# Mutations at the interface of a minibinder with SigV

The target is SigV from Paenibacillus, a sigma factor of the kind that directs bacterial RNA polymerase to promoters. The site is mostly helical and mixes hydrophobic side chains with charged ones, and a 94-residue minibinder meets it with helices 1 and 4. All structures are predicted, and all changes in binding are computed from them rather than measured.

Target sequence: MEVQQEQELEVKLAKKGNHEAFIKLIRPLELQMYNIAKAILRQDEDCADAMQESILKAYKSLPSLRHAPFFKTWLFRILINECNMILRKKSHVVPLLNLDQAEHVTPSLDVNIDLRDAVYRLEEVSRTIIILHYFRDLPLRQIAEMLDLNEGAVKTRLHRARITLSEWLANHRERKVNV

Starting binder sequence: MDDKEIAKEIYLFINILEYMYKQSGIKSEKMERLIAEIISYYREFKRNRDRKYLEKILEELKKLAEEAEKKGDEKLARFIRRIAEDLEELIEES

The two are predicted to dock like this:
């Protein structure tokens, strides 16, 4: 309502190159952006990189945003895509996974899959849904908006993700015995 | 959804619940007893497929959320309520 109208005005100004208007659009969202990135990436350095790149891309791409009311959803999609790009780059860097990056590699000391490890093994979209729904307490409708999916598709993926996680955890837990 | 798949989803909910309780740092005999009751009802449901245990699990989840609020952990309380809402939906859809 009042916030929506102010956002639409700031989007129009920012599209014309107004830096101050763009900052006004980003600033109230920075904490939520960081929390989303942290849920996906885990490491503060990576979160900062994702946010910086996302803000830069949003600034450059803002003139192509056709519907000002979708600014938040559009921005979060850019952020999620950046987070996924960072995850993909890390999967191609063997030394980062293998060895000397103790803080970036936290293997289970007892060689067991825990919930966090299982969640990170999920397919990209399913992982994002699980993280946002359970660890960020977002309703499925809002998640669907962010991912550009209908709510039914999000619900179906959530159900499948839960079954997959359950099966992975059950196999791991049976090996622990005595539970 | 059949009862076998519901049992798998509840197993995941229990794992998420145990993880979040452990991360909270809370040491509460009452909350641990409620979690143990949830696990016990899950095992009974898995064994005999009696849906009364689904309602019992839901009841204990609501009590557990209240205890998390009493302990001042709003994040844990919201998380438990989210699980309870998802379980309610599974029961209604089955």

Each trial mutates the current lead, initially the starting design, and is compared with it. Mutations always refer to the binder.

## The two contact helices

Tyr19Met/Glu93Met is predicted to destabilize the complex. On helix 1, Tyr19 rests against the target's Leu115 and Phe135, whereas methionine keeps Leu115 and exchanges Phe135 for Asn112. Binder Met20 also loses Phe135. On helix 4, the uncharged Met93 gives up the salt bridge to target Lys155. Either the thinner aromatic packing or the missing charge pair could be responsible.

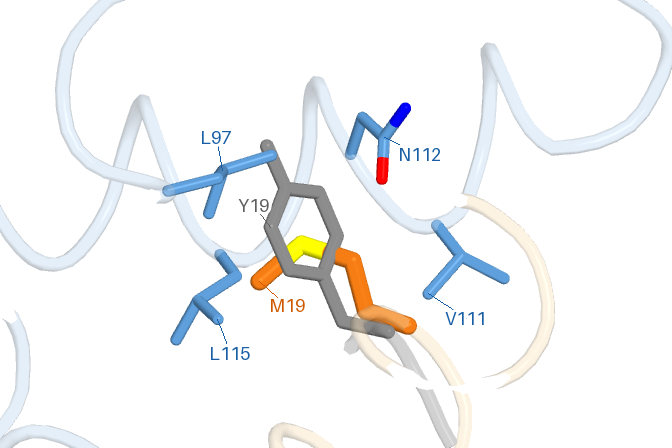
Tyr19Met near target Asn112 and Leu115, with the old binder overlaid on the new pose and the old side chain gray, the new one orange and target residues blue. Here and below, any dashes link polar atoms that lie close in one sampled model; some don't hold up in repeat predictions, and the text doesn't count them.

Tyr11Glu/Glu89Pro scores far below the current lead, and the model cannot place the binder with confidence. Tyr11 had covered the target's Ser166, Leu169 and Ala170, a largely nonpolar surface poorly suited to a carboxylate. Proline removes the salt bridge from position 89 to target Lys155 and may also distort helix 4.

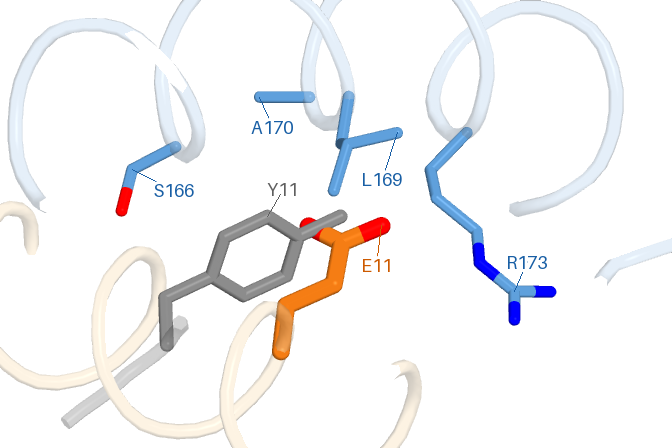
Tyr11Glu with target Ser166, Leu169, Ala170 and Arg173.

Asp86Gln/Leu90Ile ranks lower. Glutamine preserves the hydrogen bonds from helix 4 to the target's His133 and Tyr134 but, being neutral, cannot replace the salt bridge to Arg162. Position 90 only grazes that arginine with either side chain. The lost charge is a plausible cause, although the start of the binder also loses contacts with target His159 and Ile163.

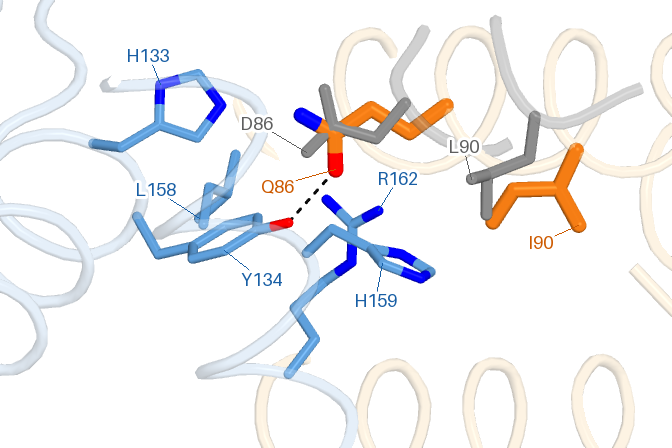
Asp86Gln/Leu90Ile with target His133, Tyr134 and Arg162.

## Helix 1 and the surface from Arg162 to Arg173

Glu9Thr/Lys75Gln is computed to be favorable and becomes the current lead. Thr9 still lies against target Arg162 but gives up the glutamate's salt bridge to it, its hydrogen bond to His159 and its packing on Ile163, which binder Glu5 now touches. Gln75, on helix 4, brushes target Phe135 where lysine had no steady partner. These contacts do not readily explain the gain, but they suggest that the salt bridge at position 9 is dispensable.

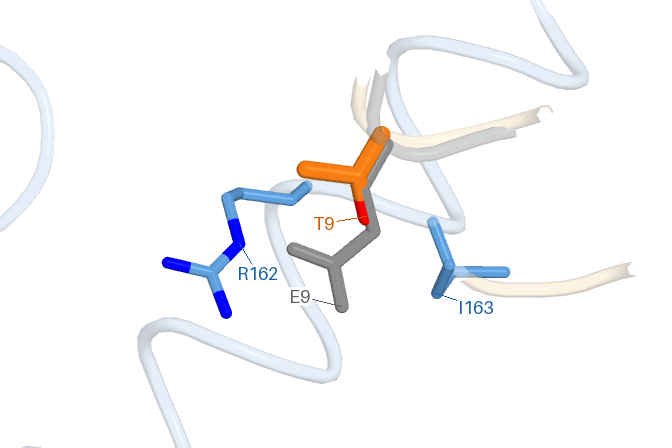
Glu9Thr beside target Arg162 and Ile163, with the old binder overlaid on the new pose.

Asn15Ala/Ile16Tyr scores below the current lead. Alanine hardly reaches target Leu169, against which Asn15 had packed, while Tyr16 meets Leu115 and Phe135 just as isoleucine did. The binder shifts, and its Thr9 leaves target Arg162. The larger ring may crowd this hydrophobic spot, or the shorter side chain at position 15 may leave a gap.

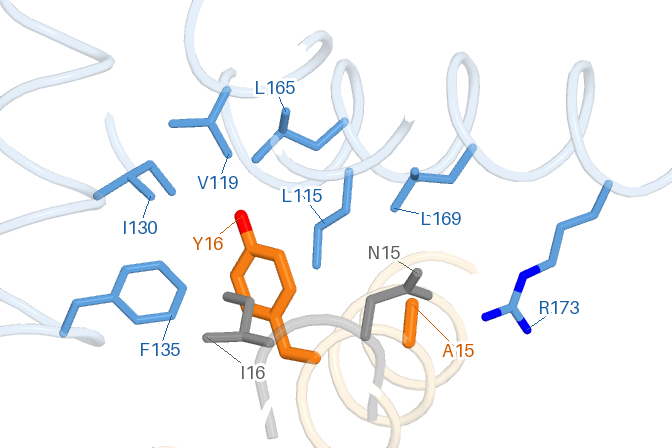
Asn15Ala/Ile16Tyr with target Leu115, Phe135 and Leu169.

Lys8Arg/Tyr11Arg is predicted to destabilize the complex severely. Arg8 retains a backbone hydrogen bond with target Ser166 but loses the lysine's packing on Ile163 and Glu167 and its salt bridge to the latter. Arg11 abandons the tyrosine's packing and its hydrogen bond to target Arg173, bringing a positive charge near that arginine instead. Repulsion and lost packing probably both contribute as the pose moves and the start of helix 1 sheds contacts.

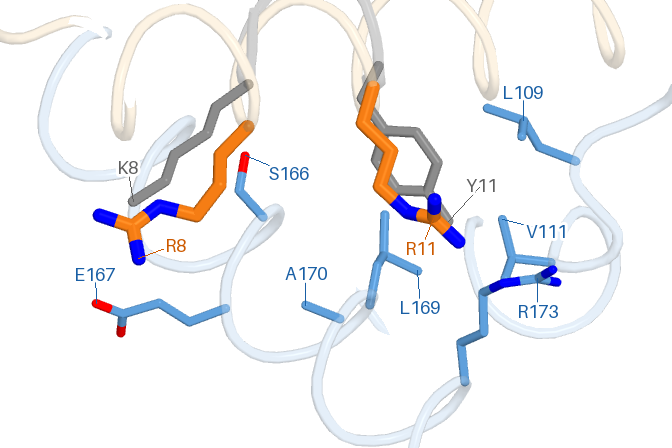
Lys8Arg/Tyr11Arg with target Ser166, Glu167, Leu169 and Arg173.

## Around Tyr134 and Phe135

Ile16Leu/Phe79Asn ranks higher and is carried forward. Leu16 adds the target's Tyr134 to the Leu115 and Phe135 contacts of isoleucine, and binder Tyr19 gains packing on target Arg116. On helix 4, Asn79 only skims the target from Tyr134 to Asp137, where phenylalanine had packed against Tyr134. Leucine, which branches farther from the backbone, may fit this patch better, though the two mutations are not tested separately.

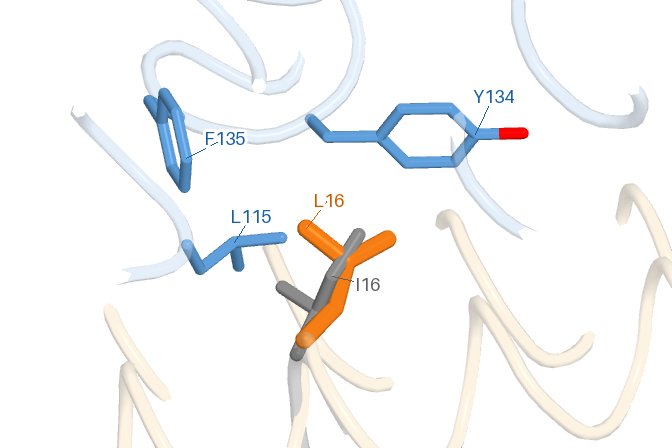
Ile16Leu with target Leu115, Tyr134 and Phe135.

Glu18Ala/Asn79Gln is computed to be unfavorable. The longer Gln79 forms a hydrogen bond to the backbone of target Phe135, and Ala18 trades a faint contact with target Arg173 for packing on Leu97. However, the pose changes, and binder Met1 and Lys8 lose packing on the target's His159, Ile163 and Glu167. The new contacts apparently fail to compensate.

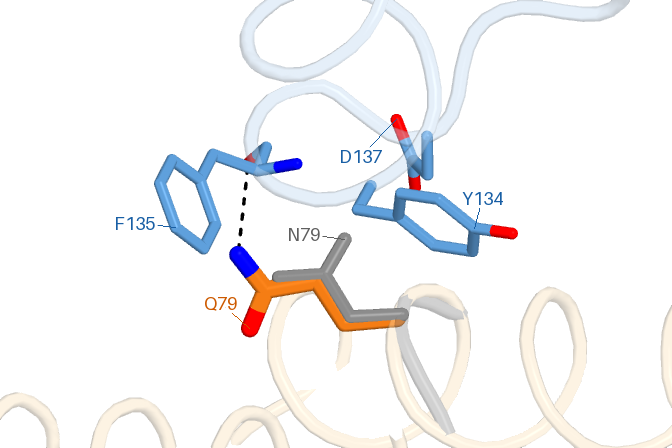
Asn79Gln near target Tyr134, Phe135 and Asp137, with the old binder overlaid on the new pose.

Glu18Asp/Asp86Glu ranks far lower, although both mutations conserve charge. Asp18 has no steady contact where glutamate grazed target Arg173. Glu86 keeps the hydrogen bonds to the target's His133 and Tyr134 and the salt bridge to Arg162, but no longer packs on His133. The binder shifts, loosening its N-terminal contacts and bringing its Lys46 near the like-charged target Arg173. One interpretation is that the extra methylene at position 86 keeps its partners only by displacing the binder.

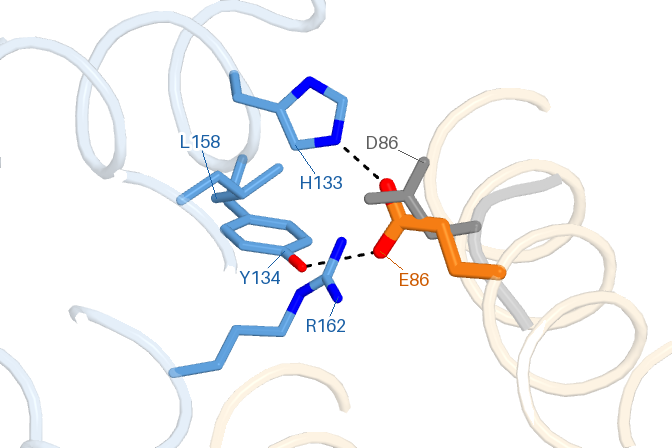
Asp86Glu with target His133, Tyr134 and Arg162.

## Positions facing Arg162

Leu12Glu/Leu90Met is computed to be strongly unfavorable, with no reliable pose. Leu12, on helix 1, had nestled against the target's Arg162 and Leu165, while Leu90 was marginal to the interface. Burying a carboxylate in place of that leucine is the likelier problem, even with an arginine nearby.

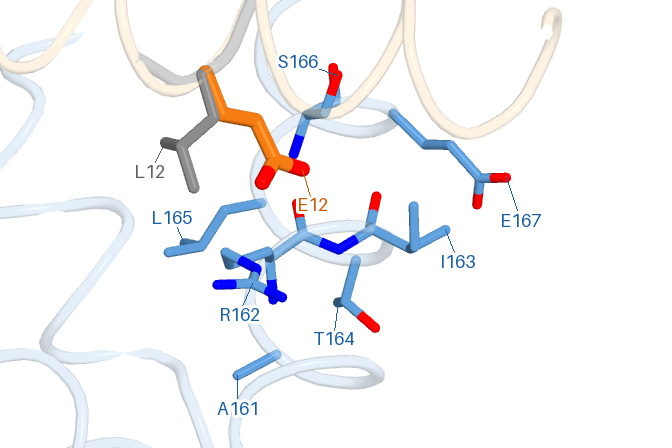
Leu12Glu near target Arg162 and Leu165, with the variant overlaid on the earlier design's pose.

Met1Ser/Phe13Glu scores below the current lead. At the N-terminus, serine loses methionine's contact with target His159. Phe13 had packed against both Tyr134 and Arg162 of the target, whereas glutamate scarcely touches Tyr134 and forms no salt bridge. Binder Arg82 and Asp86 also lose packing on Tyr134, and Glu89 parts from target Lys155, so the ring may help to seat helix 4.

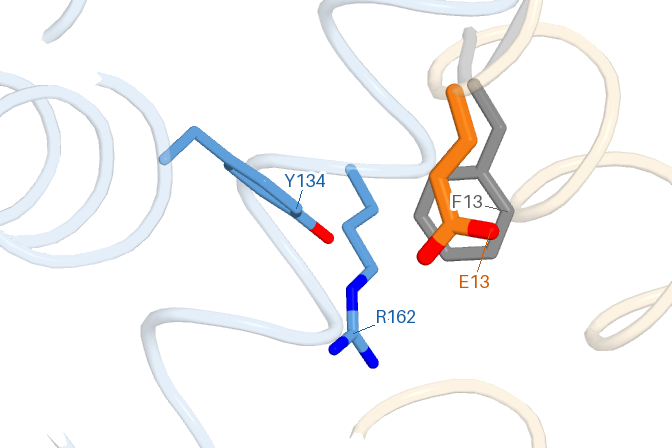
Phe13Glu with target Tyr134 and Arg162.

Arg43Tyr/Asp86His is predicted to destabilize the complex greatly, and its binding mode is uncertain. Arg43, on helix 2, had no steady target contact, which points to position 86 without proving the case. Histidine is bulkier than aspartate and lacks the negative charge that paired with target Arg162.

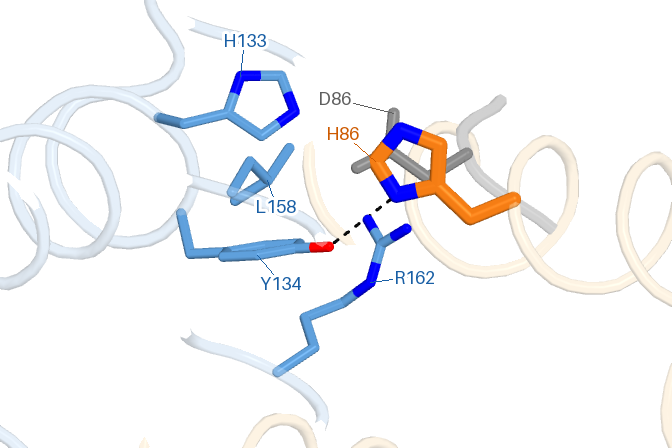
Asp86His with target His133, Tyr134 and Arg162.

## The aromatic patch and its borders

Met20Leu/Arg82Val is predicted to stabilize the complex and becomes the current lead. Leu20, on helix 1, lies against target Phe135 as methionine did. Val82, on helix 4, retains packing on the target's His133, Tyr134 and Asp137 while giving up Pro139 and a hydrogen bond to the Asp137 backbone. No contact is gained, but a compact nonpolar side chain may cover this surface at less cost than a flexible, charged one.

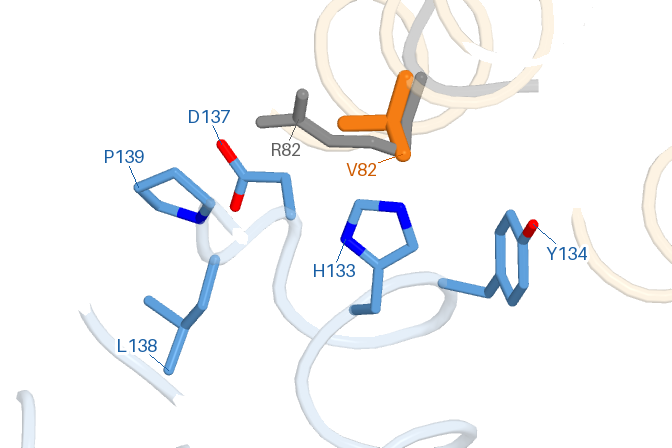
Arg82Val with target His133, Tyr134, Asp137 and Pro139.

Leu20Met/Gln23Glu ranks about level with the current lead and is not retained. The restored methionine still meets target Phe135, and binder Asn79 gains packing and a backbone hydrogen bond there. Glu23 loses glutamine's slight contact with target Arg42 and forms no salt bridge. Position 20 seems to accept either hydrophobic residue, which hints that Val82 supplied the preceding gain, although the change at position 23 clouds the comparison.

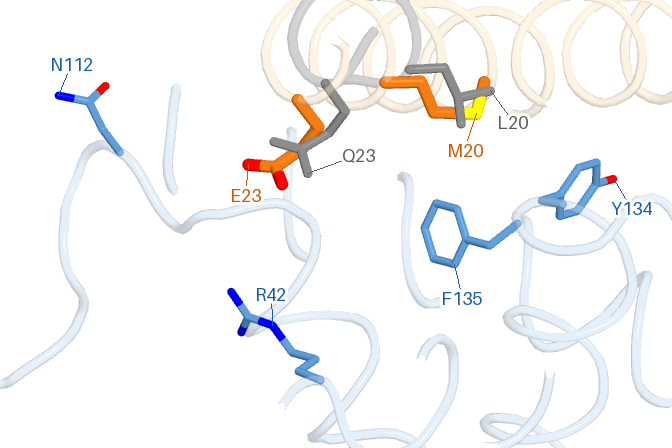
Leu20Met/Gln23Glu with target Arg42, Tyr134 and Phe135.

Tyr11Asn/Asp86Phe scores far below the current lead and yields no dependable placement. Asparagine is probably too small and polar to replace the ring over the target's Ser166, Leu169 and Ala170. Phenylalanine can supply neither the hydrogen bonds to target His133 and Tyr134 nor the charge pairing with Arg162. Either mutation could account for the result.

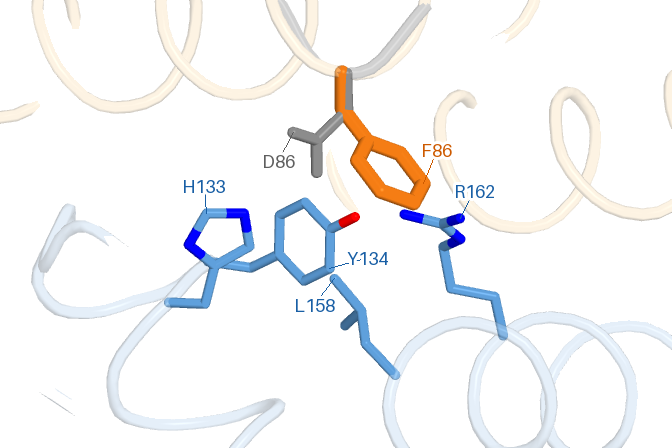
Asp86Phe near target His133, Tyr134 and Arg162, with the variant overlaid on the earlier design's pose.

## The interface as a whole

The best design carries Glu9Thr/Ile16Leu/Met20Leu/Lys75Gln/Phe79Asn/Arg82Val. It ranks far higher than the starting design, and its interface is predicted with confidence.

Final binder sequence: MDDKEIAKTIYLFINLLEYLYKQSGIKSEKMERLIAEIISYYREFKRNRDRKYLEKILEELKKLAEEAEKKGDEQLARNIRVIAEDLEELIEES

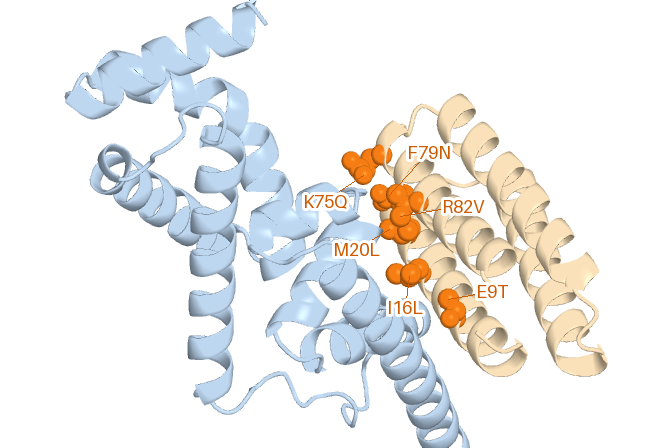
The final complex, with the target pale blue, the binder pale orange and side chains that differ from the start as orange spheres.

The predictions favor a hydrophobic face on binder helix 1. Tyr11 covers target Leu169 and Ala170, Leu12 meets Arg162 and Leu165, and Phe13 spans Tyr134 and Arg162. Leu16, Tyr19 and either leucine or methionine at position 20 fill out the target's patch of Leu115, Tyr134 and Phe135. Near the start of the helix, Lys8 pairs with target Glu167, while a small neutral residue suffices at position 9.

On helix 4, the predictions favor a short acid at position 86, where aspartate engages the target's His133, Tyr134 and Arg162 together. Every variant replacing it ranks lower, including the one with glutamate. Compact Val82 and Ile83 lie against target Tyr134, and position 79 need not be aromatic. At the edges, Gln75 forms hydrogen bonds to target Arg136 and Asp137, Arg78 pairs with Asp137, and Glu89 pairs with Lys155.

Because the mutations come in pairs, these preferences remain inferences. The computed results argue against charged side chains at positions 11 to 13, a longer or neutral residue at 86, proline within helix 4, and positive charge near target Arg173. They also caution against mutations that shift the binder and pull the start of helix 1 off the target, even when new contacts appear elsewhere.